A glycine, the one residue with no side chain, sits on a helix at the heart of this binding site, among small hydrophobic residues and arginines. The target is an HMA domain-containing protein from Actinomycetota, and the binder is an antibody Fv.

Target: MAVLQETIRVTGMRCERCVGRLAVALRGHEGLESATANLIGDVTLAWDEERTSREALLAALARAVFREASGASLVRE

Starting design: VH: EVQLVQSGAEVKKPGSSVKVSCKASGGTFRDDAISWVRQAPGQGLEWMGGILLILDTTNYAQKFQGRVTITADESTSTAYMELSSLRSEDTAVYYCARVEPDPGFYILSWGQGTLVTVSS VL: NFMLTQPHSVSESPGKTVTISCTRSSGSITSNDVYWYQQRPGSAPTTVIYRGDKRASGVPDRFSGSIDSSSNSASLTISGLKTEDEADYYCQSDTDNSSHLVFGGGTKLTVL

This is the structural model for those sequences.
């Protein structure tokens, strides 16, 4: 029902092709409504809280070696 | 498997625009990356740009920056390439292609091509 | 940012072996993966080699790819040439994080 949105700073945006790896990390994720990213590692995610969670999305990113940066770079929506 | 079916051939006048469609069937469209590649008569392949749908990200070759717009409509599983300010040298077959974005960007499959002829 | 250079044409007799080169103008050939496409006249291209040396599904064993760091080039080798191998062949790499595709100029293979 509710779509949540958050911008998360991640580490792992070190190479020129990291955008493709990020796309594959999010491929097929049920409940993900939208995603955008910039080259410094800000990933903006919108998701259906009934179908997935912040934690599930972070786990998907982590499997592709994108890790949430420490609290100083965290952005809440 | 994903199949790509493009719109039909078009004849255009110089200075006008053309919008070519590329309908994907099979698979999950949001997960697709779509590139556009053209080939002038007797010439090689030339990359124009692409869209990475899950991240809503477009990139264009510098040569076409400002003249090309690549869009997609998830509800119809269709990607579009619009080229404006057409010139005779834009006469070419325009291909859409499904791209795998990791570990590098490469083409998995090609549409059948759309001939665009620009003549007065 | 870089170009991929291929010979304009190559030819060889049926049953023989041909090698088509793809030389990178700047930076290392190993910095980005190399892909090969076959295009028969009047048809869309099809993928034959991905990631330098891996055959696409349905591509005969006589097609092979290789990378040579010392000459800064990739090669497509076709052994046991058949007349149906007559086509244009393109190499391709991607670029940096801009997701750009770079194609070689293409090589016309004639089987005499």
């Amino acid at each position: 029902m509710a779509v949540l949105q958050e911008t998360i700073r991640v580490t792992g945006m070190r190479c020129e092709r990291c955008v493709g790896r990020l796309a594959v990390a999010l491929r097929g994720h049920e409940g993900l409504e939208s995603a955008t990213a910039n080259l410094i590692g800000d990933v903006t995610l919108a998701w259906d809280e009934e179908r997935t969670s912040r934690e599930a999305l972070l786990a998907a990113l982590a499997r592709a070696v994108f890790r949430e940066a420490s609290g100083a770079s965290l952005v809440r929506e | 498997e994903v199949q790509l079916v493009q719109s039909g051939a078009e004849v255009k006048k110089p200075g006008s625009s053309v919008k070519v469609s590329c309908k994907a069937s099979g698979g999950t469209f949001r997960d697709d990356a779509i590139s556009w590649v053209r080939q002038a008569p007797g010439q090689g392949l030339e990359w124009m740009g692409g869209i990475l749908l899950i991240l809503d990200t477009t990139n264009y070759a510098q040569k076409f920056q400002g003249r090309v717009t690549i869009t997609a409509d998830e509800s119809t599983s269709t990607a579009y390439m619009e080229l404006s300010s057409l010139r005779s040298e834009d006469t070419a077959v325009y291909y859409c292609a499904r791209v795998e974005p990791d570990p590098g960007f490469y083409i998995l499959s090609w549409g059948q091509g759309t001939l665009v002829t620009v003549s007065s | 940012n870089f170009m991929l250079t291929q010979p304009h044409s190559v030819s060889e007799s049926p049953g023989k072996t041909v090698t088509i080169s793809c030389t990178r103008s700047s930076g290392s050939i190993t910095s980005n993966d190399v892909y090969w496409y076959q295009q028969r006249p009047g048809s869309a291209p099809t993928t034959v080699i991905y990631r330098g040396d891996k055959r696409a599904s349905g591509v005969p064993d006589r097609f092979s790819g290789s990378i040579d760091s010392s000459s800064n080039s990739a090669s497509l080798t076709i052994s046991g040439l058949k007349t149906e191998d007559e086509a244009d062949y393109y190499c391709q790499s991607d670029t940096d994080n801009s997701s750009h595709l770079v194609f070689g100029g293409g090589t016309k293979l004639t089987v005499l």

All structures here, and all verdicts on whether binding rises, falls or holds, are computed rather than measured. Binder residues carry H: (heavy chain) or L: (light chain), and target residues have no prefix. Numbering is sequential along each chain. Each variant is compared with the parent, the best design so far, and only an improvement is carried forward.

## Variant 1

Problem: H:Asp31 in CDR-H1 rests against Arg27 and hydrogen-bonds to the Gly28 backbone. How would you summarise the binding consequence of H:D31E?

Solution: Reduced binding is predicted. The charge is unchanged, and no reliable pose emerges to explain the loss.

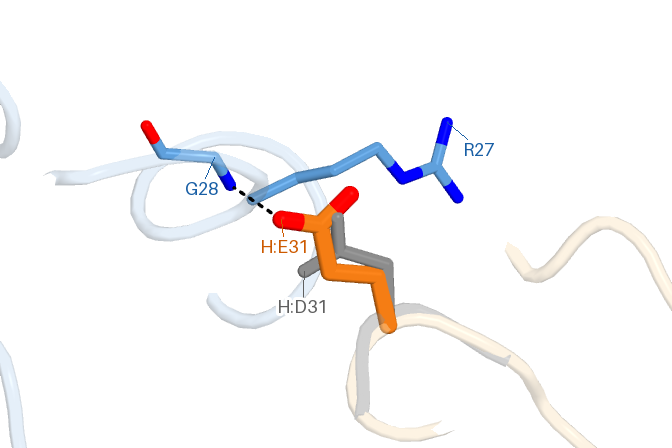
H:D31E near Arg27 and Gly28, with the old side chain gray, the new one orange and target residues blue. Throughout, dashed lines are the polar contacts of just the one model drawn; only those that persist from model to model count as bonds in the text.

## Variant 2

Problem: H:Pro101 in CDR-H3 lies against Gly20 and Val24. After H:P101L, does binding go down?

Solution: Yes, predicted binding goes down. The binder cannot be placed with confidence. Proline's compact ring may fit the helix or hold the loop in shape.

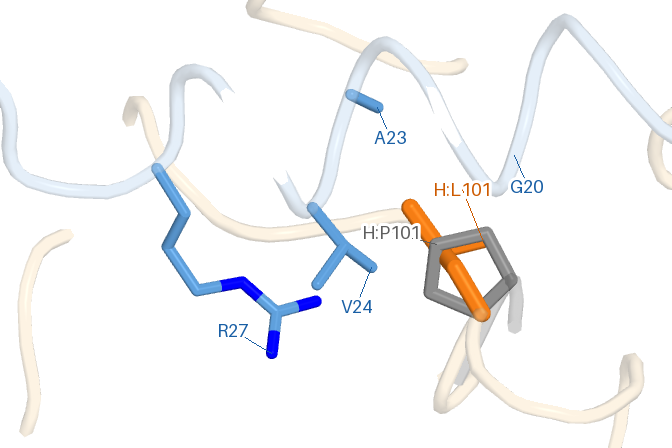
H:P101L with Gly20, Ala23, Val24 and Arg27.

## Variant 3

Problem: H:Arg30 in CDR-H1 hydrogen-bonds to the backbone of His29 and Leu32. What happens when the binder carries H:R30Q?

Solution: Binding is expected to deteriorate. The pose is uncertain, but glutamine may be too short to reach those backbone atoms.

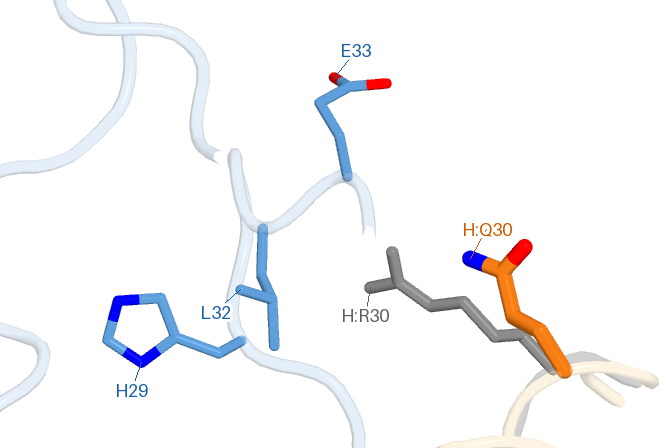
H:R30Q with His29, Leu32 and Glu33.

## Variant 4

Problem: H:R30S puts a small hydroxyl side chain in place of the same backbone-binding arginine. What is the consequence?

Solution: Reduced binding is predicted, with no dependable pose. Serine presumably also lacks the reach.

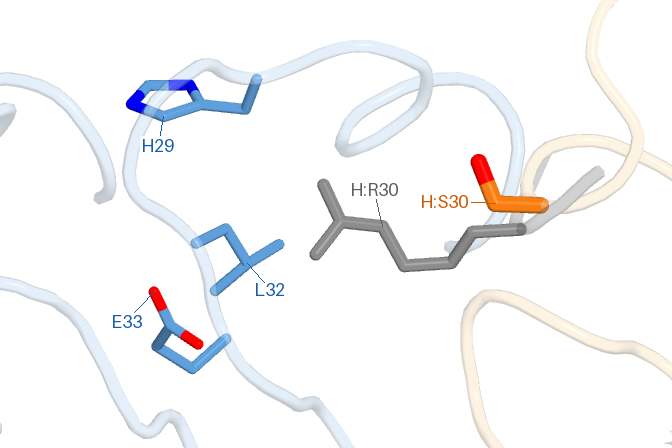
H:R30S with His29, Leu32 and Glu33.

## Variant 5

Problem: H:Phe105 in CDR-H3 covers Gly20. Does binding drop after H:F105Y?

Solution: No, predicted binding rises instead, and this variant becomes the parent. The tyrosine only grazes Gly20, so its contacts do not explain the gain.

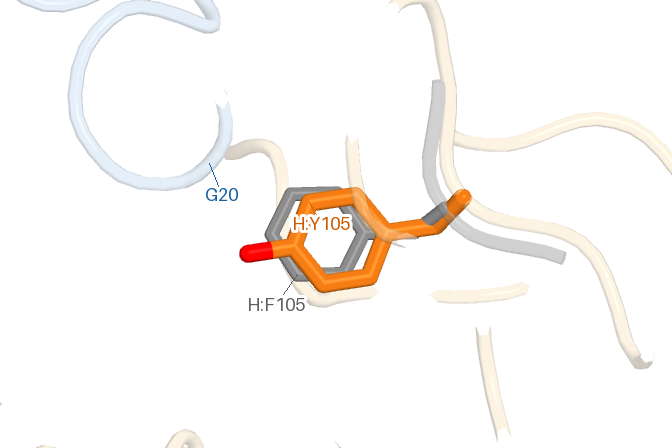
H:F105Y beside Gly20.

## Variant 6

Problem: H:Leu52 in CDR-H2 leans on Val19. What happens with H:L52W?

Solution: Binding is expected to deteriorate sharply. No trustworthy pose is found, and tryptophan is probably too bulky this close to the helix.

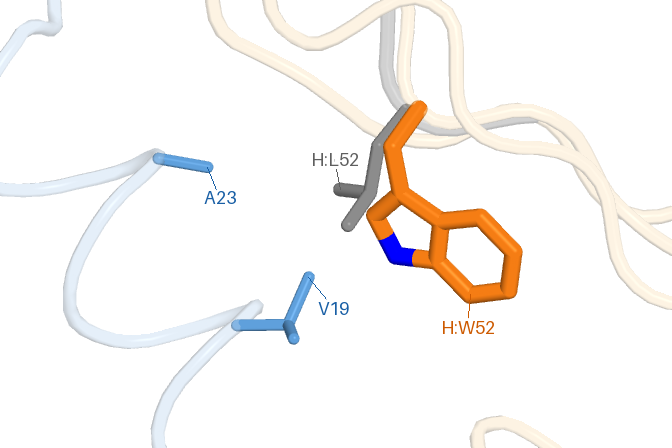
H:L52W laid onto the parent's pose, with Val19 and Ala23.

## Variant 7

Problem: H:L52Y offers Val19 a tyrosine in place of that leucine. How would you summarise the effect?

Solution: Reduced binding is predicted. Tyrosine meets Val19 and Gly20, and CDR-L3 gains contacts, but H:Asp102 leaves Val24 and H:Pro103 loses its backbone hydrogen bond to Arg17. An aromatic ring here may disturb the seating of CDR-H3.

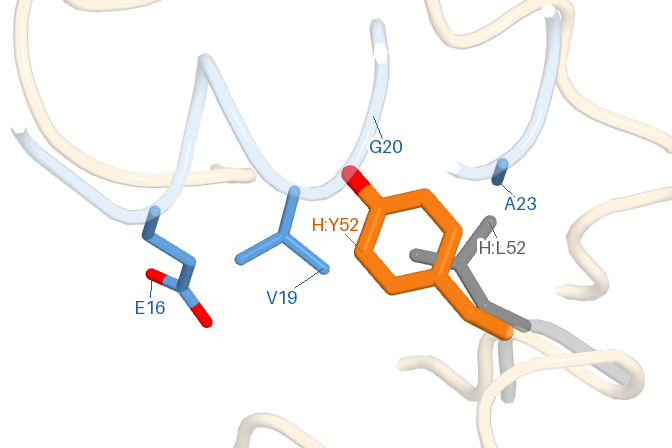
H:L52Y with Glu16, Val19, Gly20 and Ala23.

## Variant 8

Problem: H:Leu55 in CDR-H2 nestles among Val19, Leu22, Ala23 and Ala35. After H:L55Y, does binding fall?

Solution: Yes, predicted binding falls steeply, and no convincing pose remains. This hydrophobic patch between helix and strand probably cannot take a large ring with a polar tip.

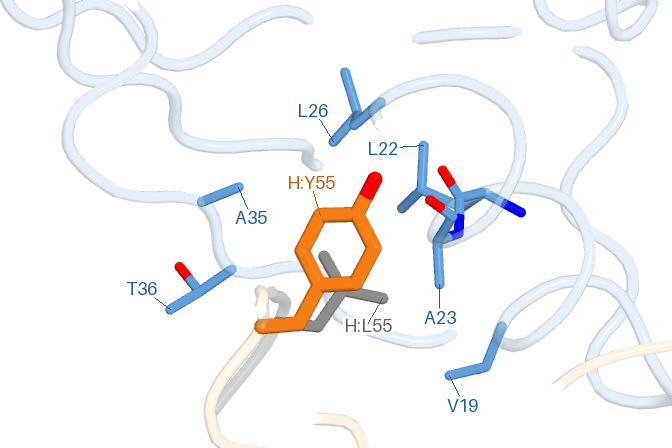
H:L55Y laid onto the parent's pose, with Val19, Leu22, Ala23 and Ala35.

## Variant 9

Problem: H:Asp31 touches Arg27 and bonds to the Gly28 backbone. What happens when the binder carries H:D31Y?

Solution: Binding is expected to stay about level, so the parent stands. The pose shifts, with tyrosine lying against Ala23, Leu26 and Arg27 and making a backbone hydrogen bond to Arg27. H:Asp32 gains a salt bridge to Arg27, while H:Arg30 loses its bond to Leu32. Gains and losses may cancel.

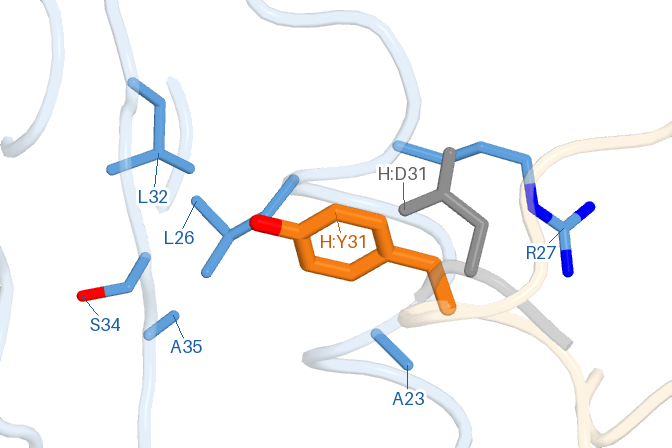
H:D31Y with the parent laid onto the new pose, near Ala23, Leu26 and Arg27.

## Variant 10

Problem: H:P101Q replaces the proline over Gly20 and Val24 with a flexible, polar residue. What is the binding consequence?

Solution: Greatly reduced binding is predicted, and the pose is unresolved. Like leucine, glutamine is larger than proline and lacks its ring, and either difference could matter.

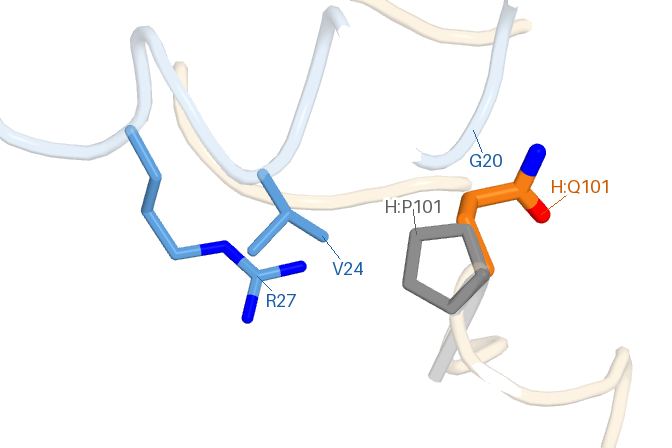
H:P101Q with Gly20, Val24 and Arg27.

## Variant 11

Problem: H:P101L again replaces the proline on Gly20 and Val24, now in a parent carrying H:Tyr105. Does binding go down?

Solution: Yes, predicted binding goes far down, again without a reliable pose. The loop seems to need proline with either aromatic residue at H:105.

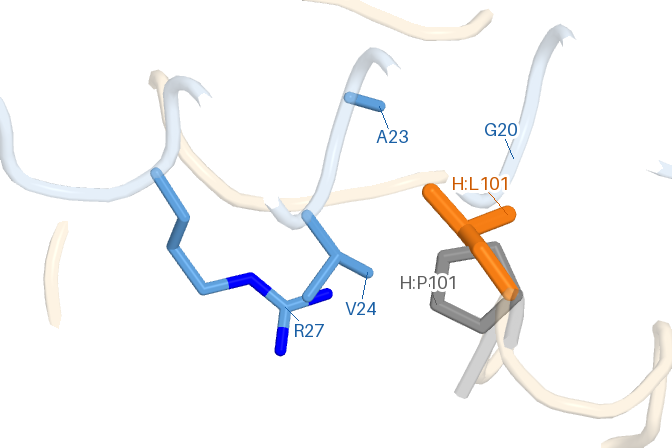
H:P101L with Gly20, Ala23, Val24 and Arg27.

## Variant 12

Problem: L:Asp96 in CDR-L3 only brushes Cys15 and Arg17. What happens with L:D96H?

Solution: Binding is expected to stay roughly level, and the substitution is not kept. Histidine lies against Arg17 and hydrogen-bonds to it, which may merely offset the loss of a negative charge near that arginine.

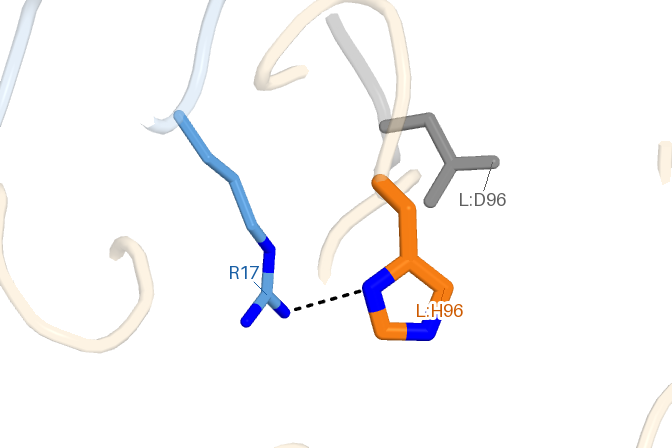
L:D96H beside Arg17.

## Variant 13

Problem: L:Asn32 in CDR-L1 makes glancing contact with Arg17. How would you summarise the effect of L:N32D?

Solution: Essentially unaltered binding is predicted, so the parent stays. The new aspartate finds no lasting partner on the target. Its neighbor L:Asp33 gains a salt bridge to Arg17, with no evident net benefit.

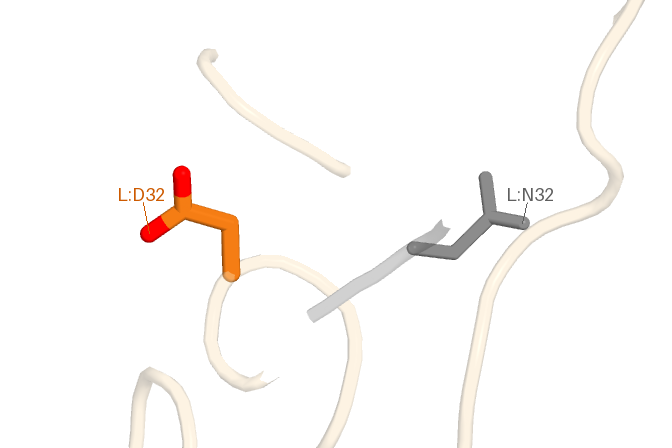
L:N32D, with the parent laid onto the new pose.

## Variant 14

Problem: H:Arg30 reaches the backbone of His29 and Leu32. After H:R30L, does binding weaken?

Solution: Yes, predicted binding weakens greatly, leaving no credible pose. Leucine's side chain cannot donate hydrogen bonds. Together with glutamine and serine, it suggests that this position needs a long donor, perhaps a charged one.

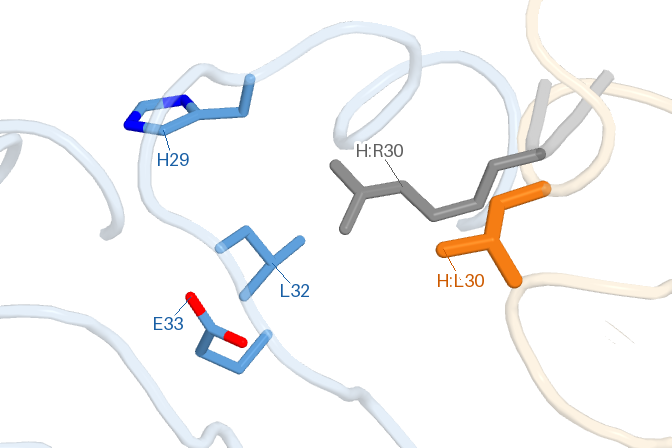
H:R30L with His29, Leu32 and Glu33.

## Variant 15

Problem: L:Thr95 in CDR-L3 is just within reach of Arg17. What happens when the binder carries L:T95E?

Solution: Binding is expected to improve, making this the new parent. Glutamate still only skims Arg17, while H:Leu55 adds contact with Thr36 and L:Asn97 with Cys15. Longer-range attraction to the arginine may contribute.

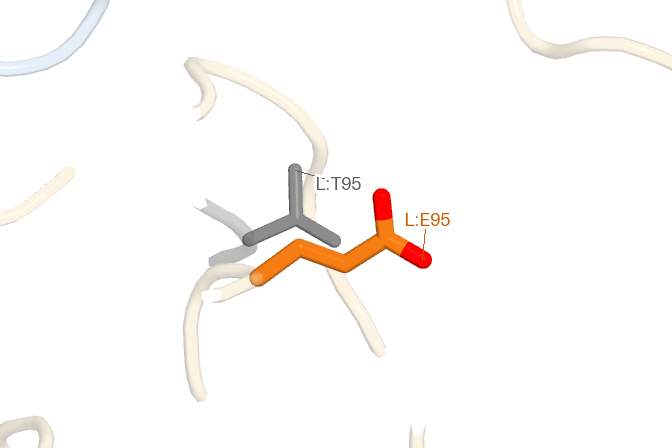
Close-up of L:T95E.

## Variant 16

Problem: H:Leu55 now touches Val19, Leu22, Ala23, Ala35 and Thr36. What is the consequence of H:L55V?

Solution: Little change in binding is predicted, and leucine is retained. Valine keeps the helix contacts but gives up Ala35 and Thr36, while H:Thr57 meets Val19. A smaller aliphatic residue apparently fits where tyrosine does not.

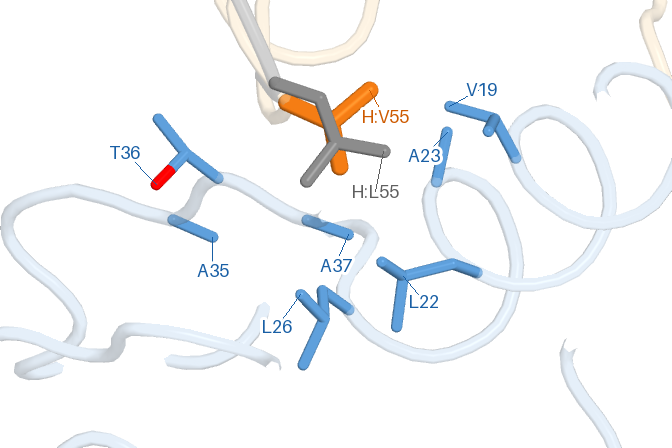
H:L55V with Val19, Leu22, Ala23, Ala35 and Thr36.

## Variant 17

Problem: H:Asp31 still contacts Arg27 and Gly28. With H:F105Y+L:T95E in place, does H:D31E lower binding?

Solution: Yes, predicted binding is much lower. Glutamate keeps both contacts, while H:Leu52 loses Ala23 and H:Tyr105 gains a hydrogen bond to the Gly20 backbone. These modest changes do not explain so large a drop.

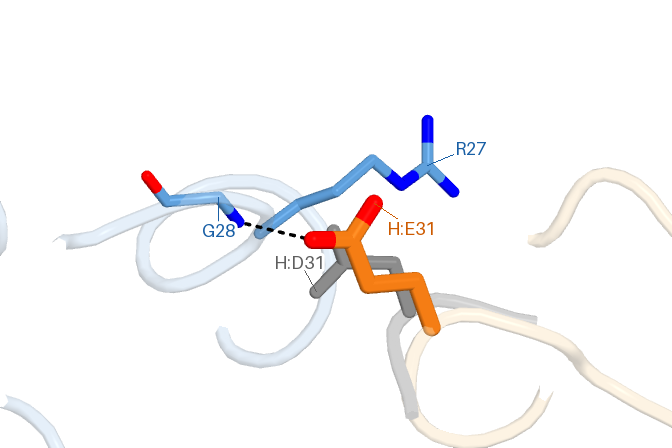
H:D31E with Arg27 and Gly28.

## Variant 18

Problem: H:Thr57 in CDR-H2 has no consistent contact with the target. What happens with H:T57Y?

Solution: Binding is expected to improve, and the substitution is kept. Tyrosine hydrogen-bonds to Glu16 and rests against Glu16 and Val19, while H:Tyr105 bonds to the Gly20 backbone. The longer side chain probably bridges a gap that threonine leaves open.

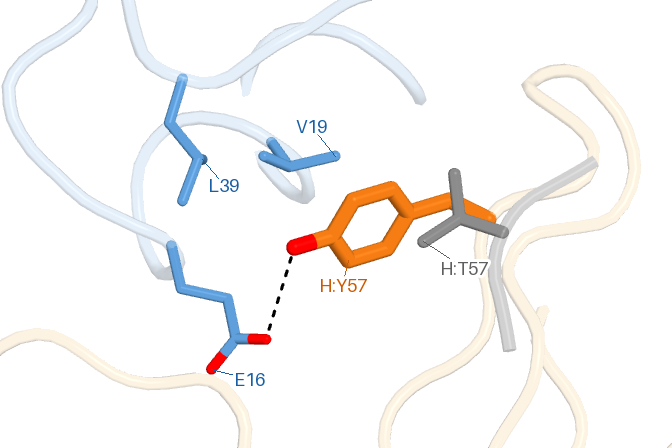
H:T57Y with Glu16, Val19 and Leu39.

## The resulting design

The best design carries H:T57Y+H:F105Y+L:T95E. It is predicted to bind far better than the starting design, and its interface is modelled with moderate confidence.

Final design: VH: EVQLVQSGAEVKKPGSSVKVSCKASGGTFRDDAISWVRQAPGQGLEWMGGILLILDYTNYAQKFQGRVTITADESTSTAYMELSSLRSEDTAVYYCARVEPDPGYYILSWGQGTLVTVSS VL: NFMLTQPHSVSESPGKTVTISCTRSSGSITSNDVYWYQQRPGSAPTTVIYRGDKRASGVPDRFSGSIDSSSNSASLTISGLKTEDEADYYCQSDEDNSSHLVFGGGTKLTVL

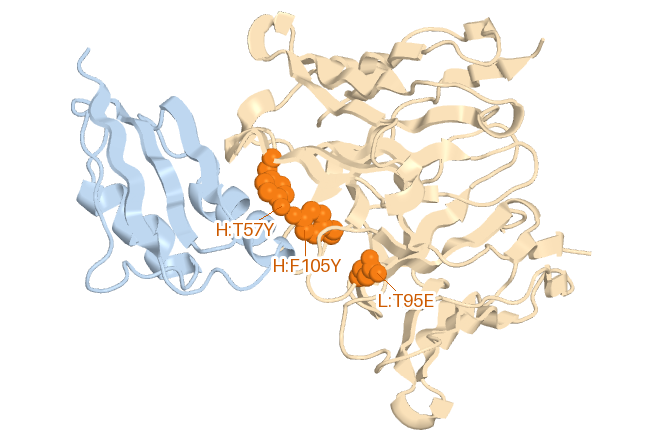
The whole complex, with the target pale blue, the binder pale orange and the substituted side chains as orange spheres.

The predictions favor a binder that covers the helix from Val19 to Val24 with compact hydrophobic side chains: proline at H:101, leucine at H:52, and leucine or valine at H:55. Tyrosine is preferred at H:57, where it reaches Glu16 and Val19, and at H:105, where Gly20 leaves the backbone accessible.

Around this core, the predictions favor arginine at H:30 and aspartate at H:31 for hydrogen bonds to the target's loop backbone, and glutamate at L:95 near Arg17. Salt bridges from H:Glu100 to Arg27 and L:Asp94 to Arg17 appear in both the starting and final models, as does the packing of H:Ile54 and H:Asp102, although no variant tests them.

The substitutions to avoid, by these predictions, are aromatic rings at H:52 or H:55, leucine or glutamine at H:101, shorter uncharged residues at H:30, and the seemingly conservative glutamate at H:31.